Fitting an antibody to a charged face of a MaoC family dehydratase

A surface made largely of exposed β-strands offers an antibody few obvious handholds. At this site on a MaoC family dehydratase from Halobacteria, acidic side chains lie among arginines and small hydrophobic patches. Charged groups are comfortable in water, so a binder that covers them must make up for the water it displaces.

Target sequence: MPRRHTLSRMVDYFEDIEVGVRRELGSYRMSDDEIKEFAEQYDPLPIHTDAELASRSRHEGVIASGFHTFAATNRIVTENFKSNLAVIAGLGIDDLRWYNPVRPEDTLTAEMEVLEKRTSESDPNRGIFRLDVTASNQDGDDVISFVDTGMVEVRETP

Starting antibody Fv: VH: EVQLVQSGAEVKKPGESLKISCKGSGYKSIRQYMGWVRQMPGKGLEWMGDINLRNSFVTYSEKFKVQVTISADKSISTAYLQWSSLKASDTAMYYCARNNVNSSKGLKQTIQYWGQGTLVTVSS VL: DIVMTQTPLSLSVTPGQPASISCRSSQSVLEGKTNTYLHWYLQKPGQSPQLLIYKVSNRFSGVPDRFSGSGSGTDFTLKISRVEAEDVGVYYCSQSLNGRYTFGQGTKVEIK

The predicted pose of the binder on its target:
Amino acid sequence: MPRRHTLSRMVDYFEDIEVGVRRELGSYRMSDDEIKEFAEQYDPLPIHTDAELASRSRHEGVIASGFHTFAATNRIVTENFKSNLAVIAGLGIDDLRWYNPVRPEDTLTAEMEVLEKRTSESDPNRGIFRLDVTASNQDGDDVISFVDTGMVEVRETP
Amino acid sequence: EVQLVQSGAEVKKPGESLKISCKGSGYKSIRQYMGWVRQMPGKGLEWMGDINLRNSFVTYSEKFKVQVTISADKSISTAYLQWSSLKASDTAMYYCARNNVNSSKGLKQTIQYWGQGTLVTVSS
Amino acid sequence: DIVMTQTPLSLSVTPGQPASISCRSSQSVLEGKTNTYLHWYLQKPGQSPQLLIYKVSNRFSGVPDRFSGSGSGTDFTLKISRVEAEDVGVYYCSQSLNGRYTFGQGTKVEIK
């Protein structure tokens, strides 16, 4: 009998979220090709796309778009926390800040802390959670922080 | 580089309030937790809780969450541990503690920096 | 809460001889596949605690190579290959899974 990995069997709900939990999540490598590809599509400043022009900038080389850094950090959070939850929707991002540039071949490591959870006022069968998310590079330099607010299913309707 | 300097020793009576402090310096990371660890006379270490200095969120050990209040004043990089009514059983050494490490090396995994301790003596 | 149990609670060691301290957690302190949140601290007489070993086997900066950590699952060991006078104090194992800390009872190491 083959061993089965099903998302529904590993899915957590509102009740399973514990306020105050902290986790060092996974990591993600920001390749040079990805940085260029993302920026050409979504943030085509020369400092993100053109090695020659970027080398003459104050950054002395290509750096990733801040929006790319955010998306990659969210990927880590999704793969290591949110994909294990019955997530309904994202509700908002608060206090998004960038600190240090992300360079080709940097590895980002994300951490999170569960700040709060509450039932939705408009639908008591749904919960709301807020996460404090930070990421740093392989040298320990902070690159990004934000608060992620999402909606999750309640396991048992009262 | 990172230094934690705590307020001085206290001698108190049961029922009195107390607020002790820990001032930090030399830290470089936005991921900063300032925590408190109790050591009763002749006993081991007990983590009481900590505060996230970026967002002021406080996490308490279950044992301590109704016994003390942890707070901070970010403008002076200072965390506080506070009792509304001391008991003789609160007599202990109280260490402040801080994790100020590279996140890729496991930022939440250790208490790397410790204050000198504040001795609190509660006796009638 | 995750309970950390140390054995022995006291050791008396002849200088230059090895010492070994065991630590058992009441449940797994592993997150994911690779992050085992098991650490060791030393509190020398009259001093604040100091970090020795983090994540089972990694020596903290400045810690001599005579200190080594090992273990898996719920069973962990700190070894001192040759105990020196400066190693006297109380050794604590600790876990920090999910940012919630607990410590073992401590093992007092003395020189005979």

All structures and binding outcomes described here were computed, and none was measured in an experiment. Antibody residues carry H: for the heavy chain or L: for the light chain and are numbered sequentially along each, while target residues have no prefix. Each candidate was made from the running best, initially the starting design, and compared with it.

Candidate 1. H:L107K, in CDR-H3, was predicted to be harmless but brought no gain. Neither the leucine nor the lysine made lasting contact with the target, which probably explains why adding a charge mattered so little. Elsewhere, H:Phe57 lost its packing against Leu115 at no evident cost. The mutation was not kept.

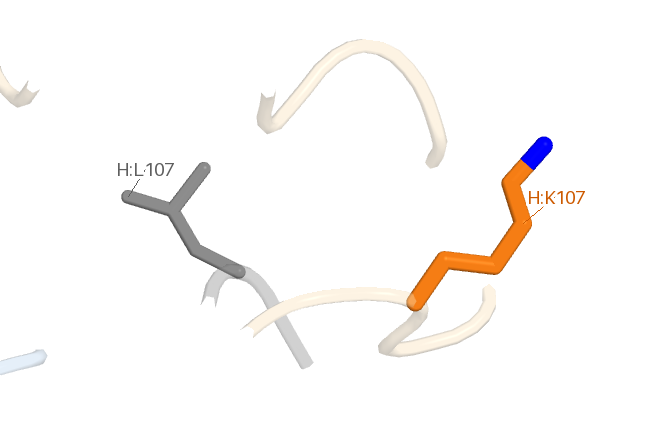
H:L107K is shown with the old binder laid onto the new pose, the old side chain gray and the new one orange; target residues are blue in close-ups, but none is near enough to appear here. Dashes in these pictures mark polar contacts in a single prediction; the text counts only contacts that most of the models share.

Candidate 2. H:N102I, also in CDR-H3, gave a poorer predicted binder. The asparagine had rested against Gly140 in a target loop and hydrogen-bonded to its backbone. An isoleucine side chain cannot make that bond, a plausible reason for the decline, although the new complex was too uncertain for its contacts to be read. H:Asn102 stayed.

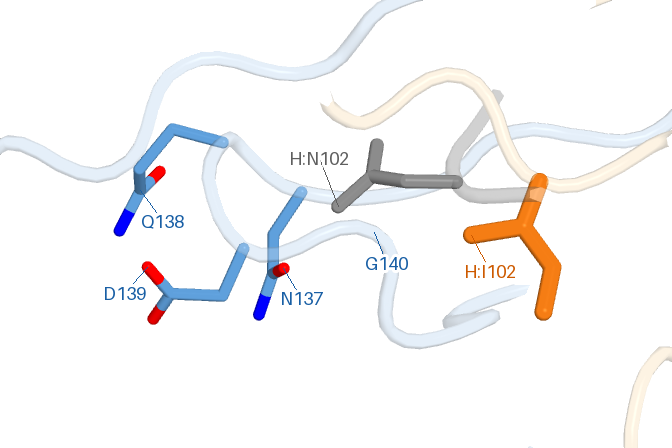
H:N102I is shown beside target Asn137, Gln138, Asp139 and Gly140.

Candidate 3. With H:K28R in CDR-H1 and L:G99F in CDR-L3, the design ranked far lower. H:Lys28 had only grazed Asp142, as L:Gly99 had Arg22, and the variant could not be placed reliably on the target. Lysine to arginine is a conservative change, so suspicion fell on the phenylalanine, which may have crowded the site or distorted a loop suited to glycine. The mutations were not tested separately, and both were dropped.

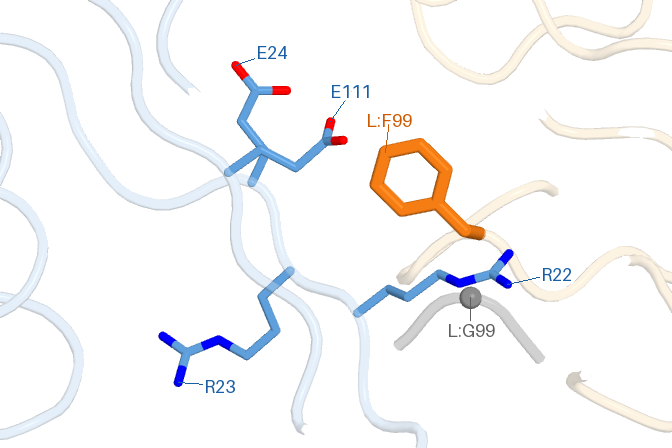
L:G99F is shown with target Arg22, Arg23, Glu24 and Glu111.

Candidate 4. H:N55R, in CDR-H2, was expected to make a stronger binder and became the running best. The asparagine had hydrogen-bonded to Asp132. Arginine formed salt bridges with both Asp95 and Asp132, and it packed against Leu115 and Asp132. Its broad, positively charged guanidinium group apparently suited the neighboring carboxylates, while its length let it lie against the leucine. Because this was the only mutation, the gain could be assigned to it.

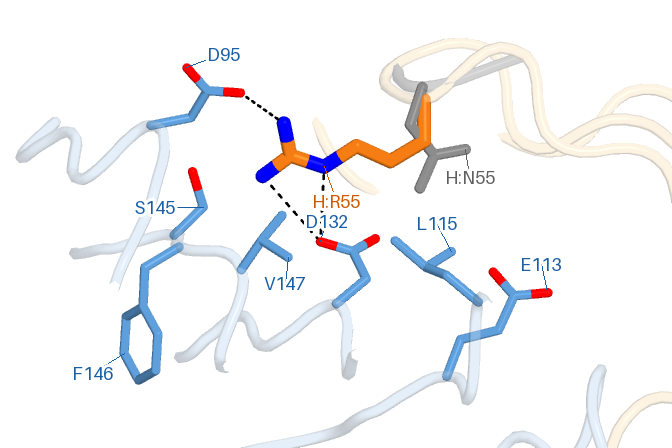
H:N55R is shown among target residues including Asp95, Glu113, Leu115 and Asp132.

Candidate 5. H:Y33R in CDR-H1 and L:Y101R in CDR-L3 left the ranking about the same. H:Tyr33 had packed against Arg22 and Glu113 and hydrogen-bonded to the latter. Its replacement made a salt bridge with Glu113 but also lay against the like-charged Arg22. L:Arg101 brought further positive charge close to Arg22, which L:Tyr101 had only brushed. Nearby, H:Gly106 and H:Gln109 gained contacts with Glu24, and H:Arg31 with the Gly140 backbone. Attraction and repulsion may have cancelled, and the running best was unchanged.

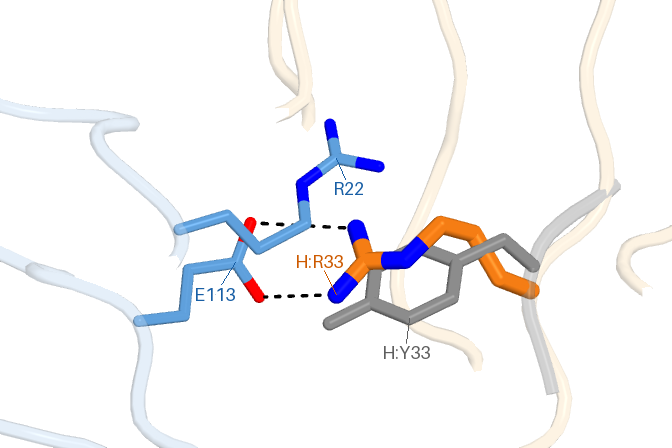
H:Y33R is shown with target Arg22 and Glu113.

Candidate 6. Combining H:I30P in CDR-H1 with H:R55T was expected to hurt badly. H:Ile30 had packed against Tyr99, Thr134 and Asp142, with a hydrogen bond from its backbone to Asp142. Proline restricts the backbone and has no amide hydrogen to donate, while threonine lacks the charge and reach of H:Arg55. Either change could have done the damage, and no trustworthy structure emerged to distinguish them. Neither was kept.

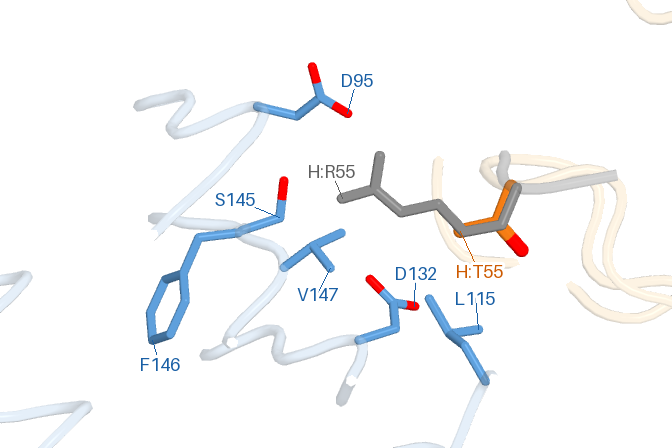
H:R55T is shown near target Asp95, Leu115 and Asp132.

Candidate 7. The candidate carrying H:Y33I and H:R55K was expected to be a weaker binder. H:Ile33 still packed against Arg22 but lost the tyrosine's packing and hydrogen bond with Glu113. H:Lys55 kept the salt bridge to Asp95 and still lay against Asp132, but it lost the Asp132 salt bridge and the Leu115 contact. Keeping the charge thus did not reproduce arginine's interactions, though the losses at either position might explain the result. The pair was set aside.

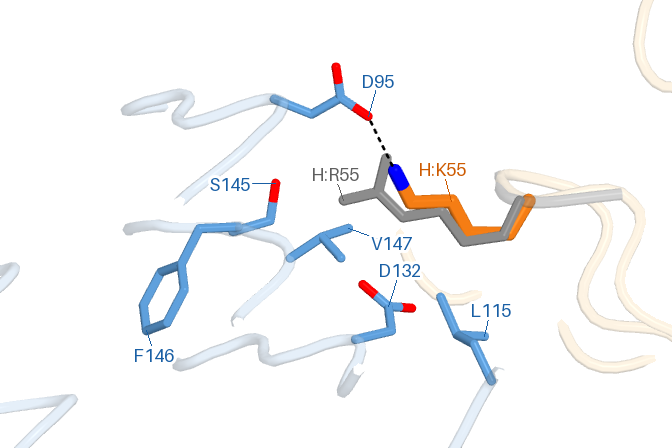
H:R55K is shown with target Asp95, Leu115, Asp132 and the strand from Ser145 to Val147.

Candidate 8. H:I30L together with H:R55Y produced a far poorer predicted binder, whose position on the target was uncertain. Tyrosine could not supply the arginine's salt bridges to Asp95 and Asp132. Leucine is hydrophobic like isoleucine but branches differently, so it may have fitted less well against Tyr99 and Thr134. The cost of each change remained unknown, and the running best stood.

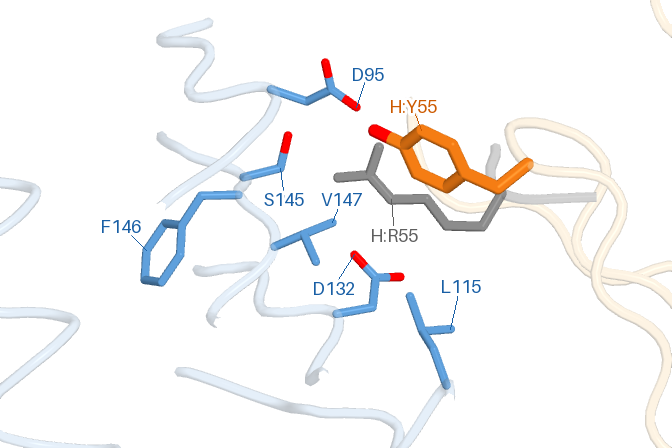
H:R55Y is shown with the variant laid onto the earlier design's pose, near target Asp95, Leu115 and Asp132.

Candidate 9. H:I30G and H:R55A were jointly predicted to be very harmful. Glycine removed the side chain that had packed against Tyr99, and alanine removed the charged group that had engaged the aspartates. No dependable binding geometry was found. Since smaller residues are unlikely to cause crowding, lost interactions or a looser CDR-H1 seemed the likelier causes. H:Ile30 and H:Arg55 were retained.

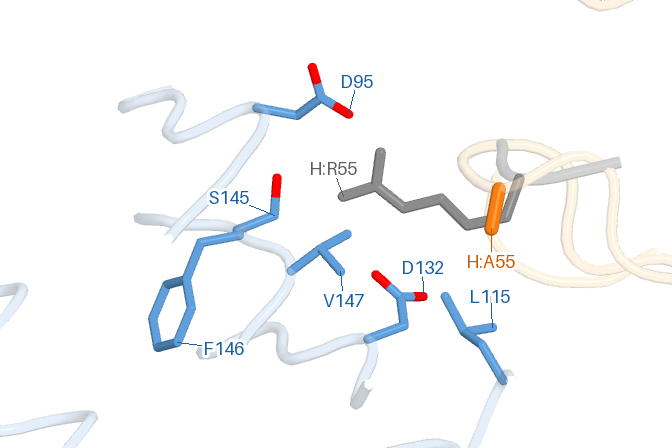
H:R55A is shown facing target residues including Asp95, Leu115 and Asp132.

Candidate 10. H:F57V in CDR-H2 and L:E31R in CDR-L1 were together expected neither to help nor to hurt. The phenylalanine had covered Val19, Gly20, Glu113 and Leu115, whereas valine only skimmed Glu113 and Leu115. L:Arg31 packed against Arg23 as the glutamate had, now bringing like charges together. Meanwhile H:Arg31 traded its Asp142 salt bridge for contacts with Met112, Asp132 and Thr134. That shift may have compensated, but the contacts did not clearly explain the tolerance. Neither mutation was carried forward.

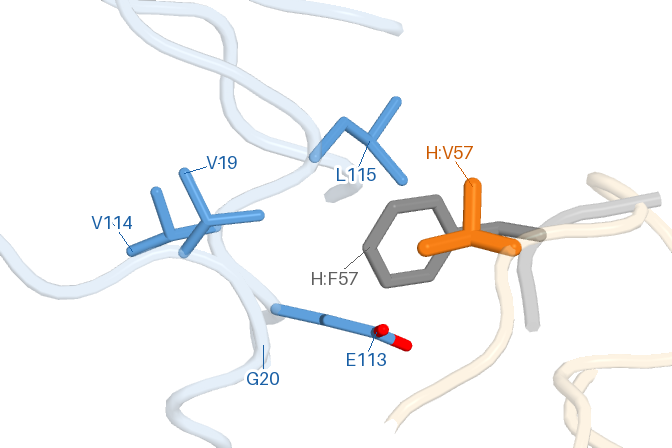
H:F57V is shown with target Val19, Gly20, Glu113, Val114 and Leu115.

Candidate 11. With H:N100H in CDR-H3 and L:E31W, the design ranked higher and became the running best. L:Glu31 had packed against Arg23 alone, while the tryptophan also reached Glu24, Leu25 and Asn80. A broad indole ring can lie against both charged and nonpolar side chains, which may have suited this mixed patch. Neither residue at H:100 touched the target consistently, making the tryptophan the likelier contributor. H:Arg31 also rearranged, moving its salt bridge from Asp142 to Asp132 and packing against Met112.

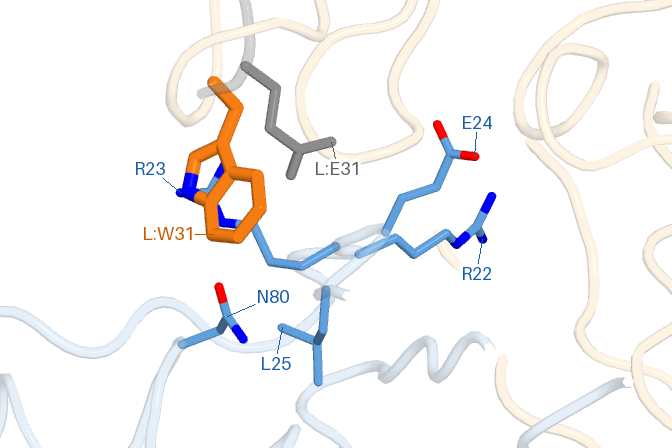
L:E31W is shown with target Arg22, Arg23, Glu24, Leu25 and Asn80.

Candidate 12. H:R54L in CDR-H2 and L:N98W in CDR-L3 were predicted to be harmful as a pair. H:Arg54 had hydrogen-bonded to Ser145, whereas leucine made only glancing contacts in that area. L:Trp98 preserved the packing against Val21 and the backbone-to-backbone hydrogen bond with Arg22, but it replaced the asparagine's hydrogen bond to Arg23 with packing. H:Arg55 gained contact with Val147. The added packing apparently did not repay the lost polar interactions, and both mutations were discarded.

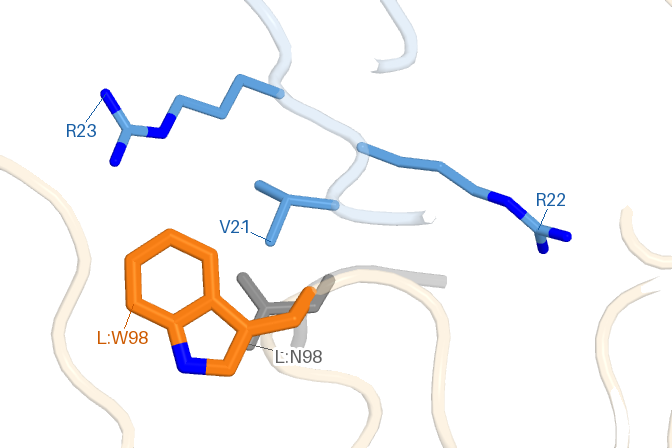
L:N98W is shown beside target Val21, Arg22 and Arg23.

Candidate 13. The adjacent CDR-H3 mutations H:K108G and H:Q109L gave a better predicted binder, and both entered the running best. H:Lys108 had packed against Glu24 and Glu111 and formed a salt bridge with Glu111. Glycine gave these up and hydrogen-bonded to Glu24 through its backbone, while H:109 remained at the fringe of the interface. Elsewhere, H:Ser29 gained a hydrogen bond to Asp142, and salt bridges formed from H:Arg31 to Asp142 and from H:Arg54 to Asp132, although H:Ile30 and H:Arg31 lost some packing. A smaller, more flexible residue may have let the loops settle differently, but neither mutation was tested alone.

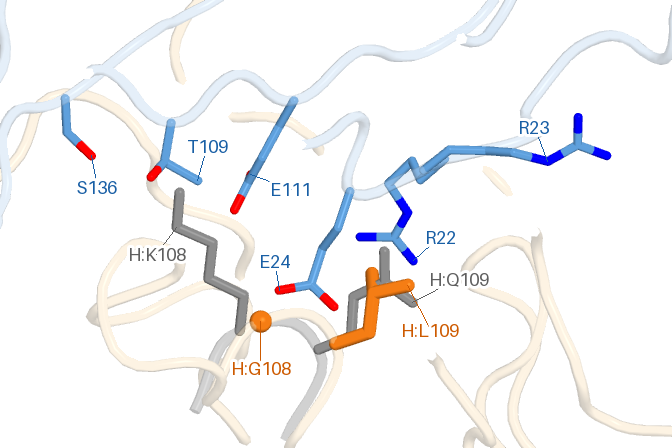
H:K108G and H:Q109L are shown with target residues including Arg22, Arg23, Glu24 and Glu111.

Candidate 14. H:H100N, which restored the starting residue, ranked about level with the running best. The histidine had by now come to pack against Glu111 and hydrogen-bond to it, while asparagine made no persistent contact. Those interactions therefore seemed to add little. This also supported L:E31W as the main source of the gain in candidate 11, although the surrounding loop had since changed. H:His100 stayed.

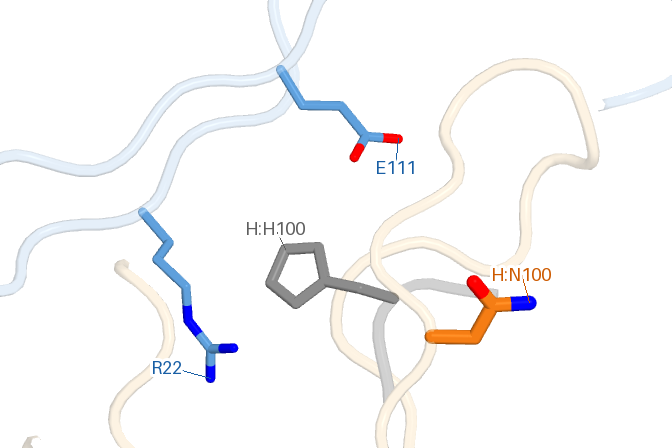
H:H100N is shown with target Arg22 and Glu111.

The best design overall was candidate 13, which carried H:N55R, H:N100H, H:K108G, H:Q109L and L:E31W. It ranked far higher than the start, and its interface was predicted with confidence.

Final sequence: VH: EVQLVQSGAEVKKPGESLKISCKGSGYKSIRQYMGWVRQMPGKGLEWMGDINLRRSFVTYSEKFKVQVTISADKSISTAYLQWSSLKASDTAMYYCARNHVNSSKGLGLTIQYWGQGTLVTVSS VL: DIVMTQTPLSLSVTPGQPASISCRSSQSVLWGKTNTYLHWYLQKPGQSPQLLIYKVSNRFSGVPDRFSGSGSGTDFTLKISRVEAEDVGVYYCSQSLNGRYTFGQGTKVEIK

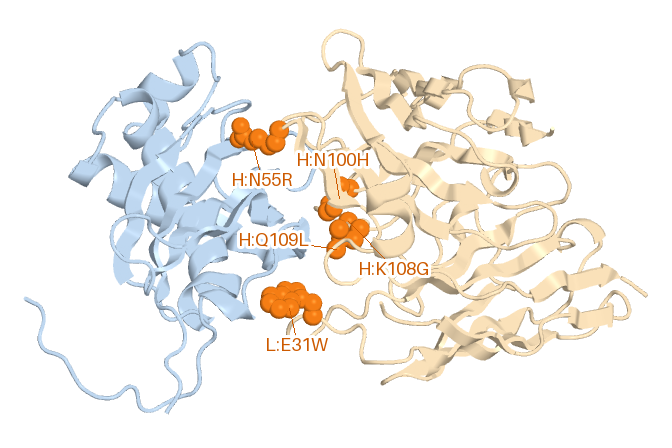
The whole final complex is shown with the target pale blue, the binder pale orange and the side chains that differ from the start as orange spheres.

For this target, the predictions most clearly favored arginine at H:55, where it could span Asp95 and Asp132 and lie against Leu115. Other complementary charges lined the modelled interface: H:Arg31 met Glu111 and Asp142, H:Arg54 met Asp132, H:Asp50 met Arg22, and L:Lys55 met Glu24. Packing came from H:Ile30, H:Tyr33 and H:Phe57, although H:Ile30 was only ever changed along with H:Arg55, and each of the two aromatics could be replaced in one pairing without net loss. Paired mutations also pointed toward a large aromatic at L:31 against Arg23, and toward glycine and leucine at H:108 and H:109.

The predictions disfavored trading hydrogen-bonding side chains for hydrophobic ones, as seen alone at H:102 and in combinations at H:33, H:54 and L:98. They also argued against replacing H:Ile30 and H:Arg55 together and, less certainly, against bulk at L:99. Extra positive charge brought no net gain away from the target or beside its arginines, and it was expected to help where it reached neighboring carboxylates and packed against the surface as well.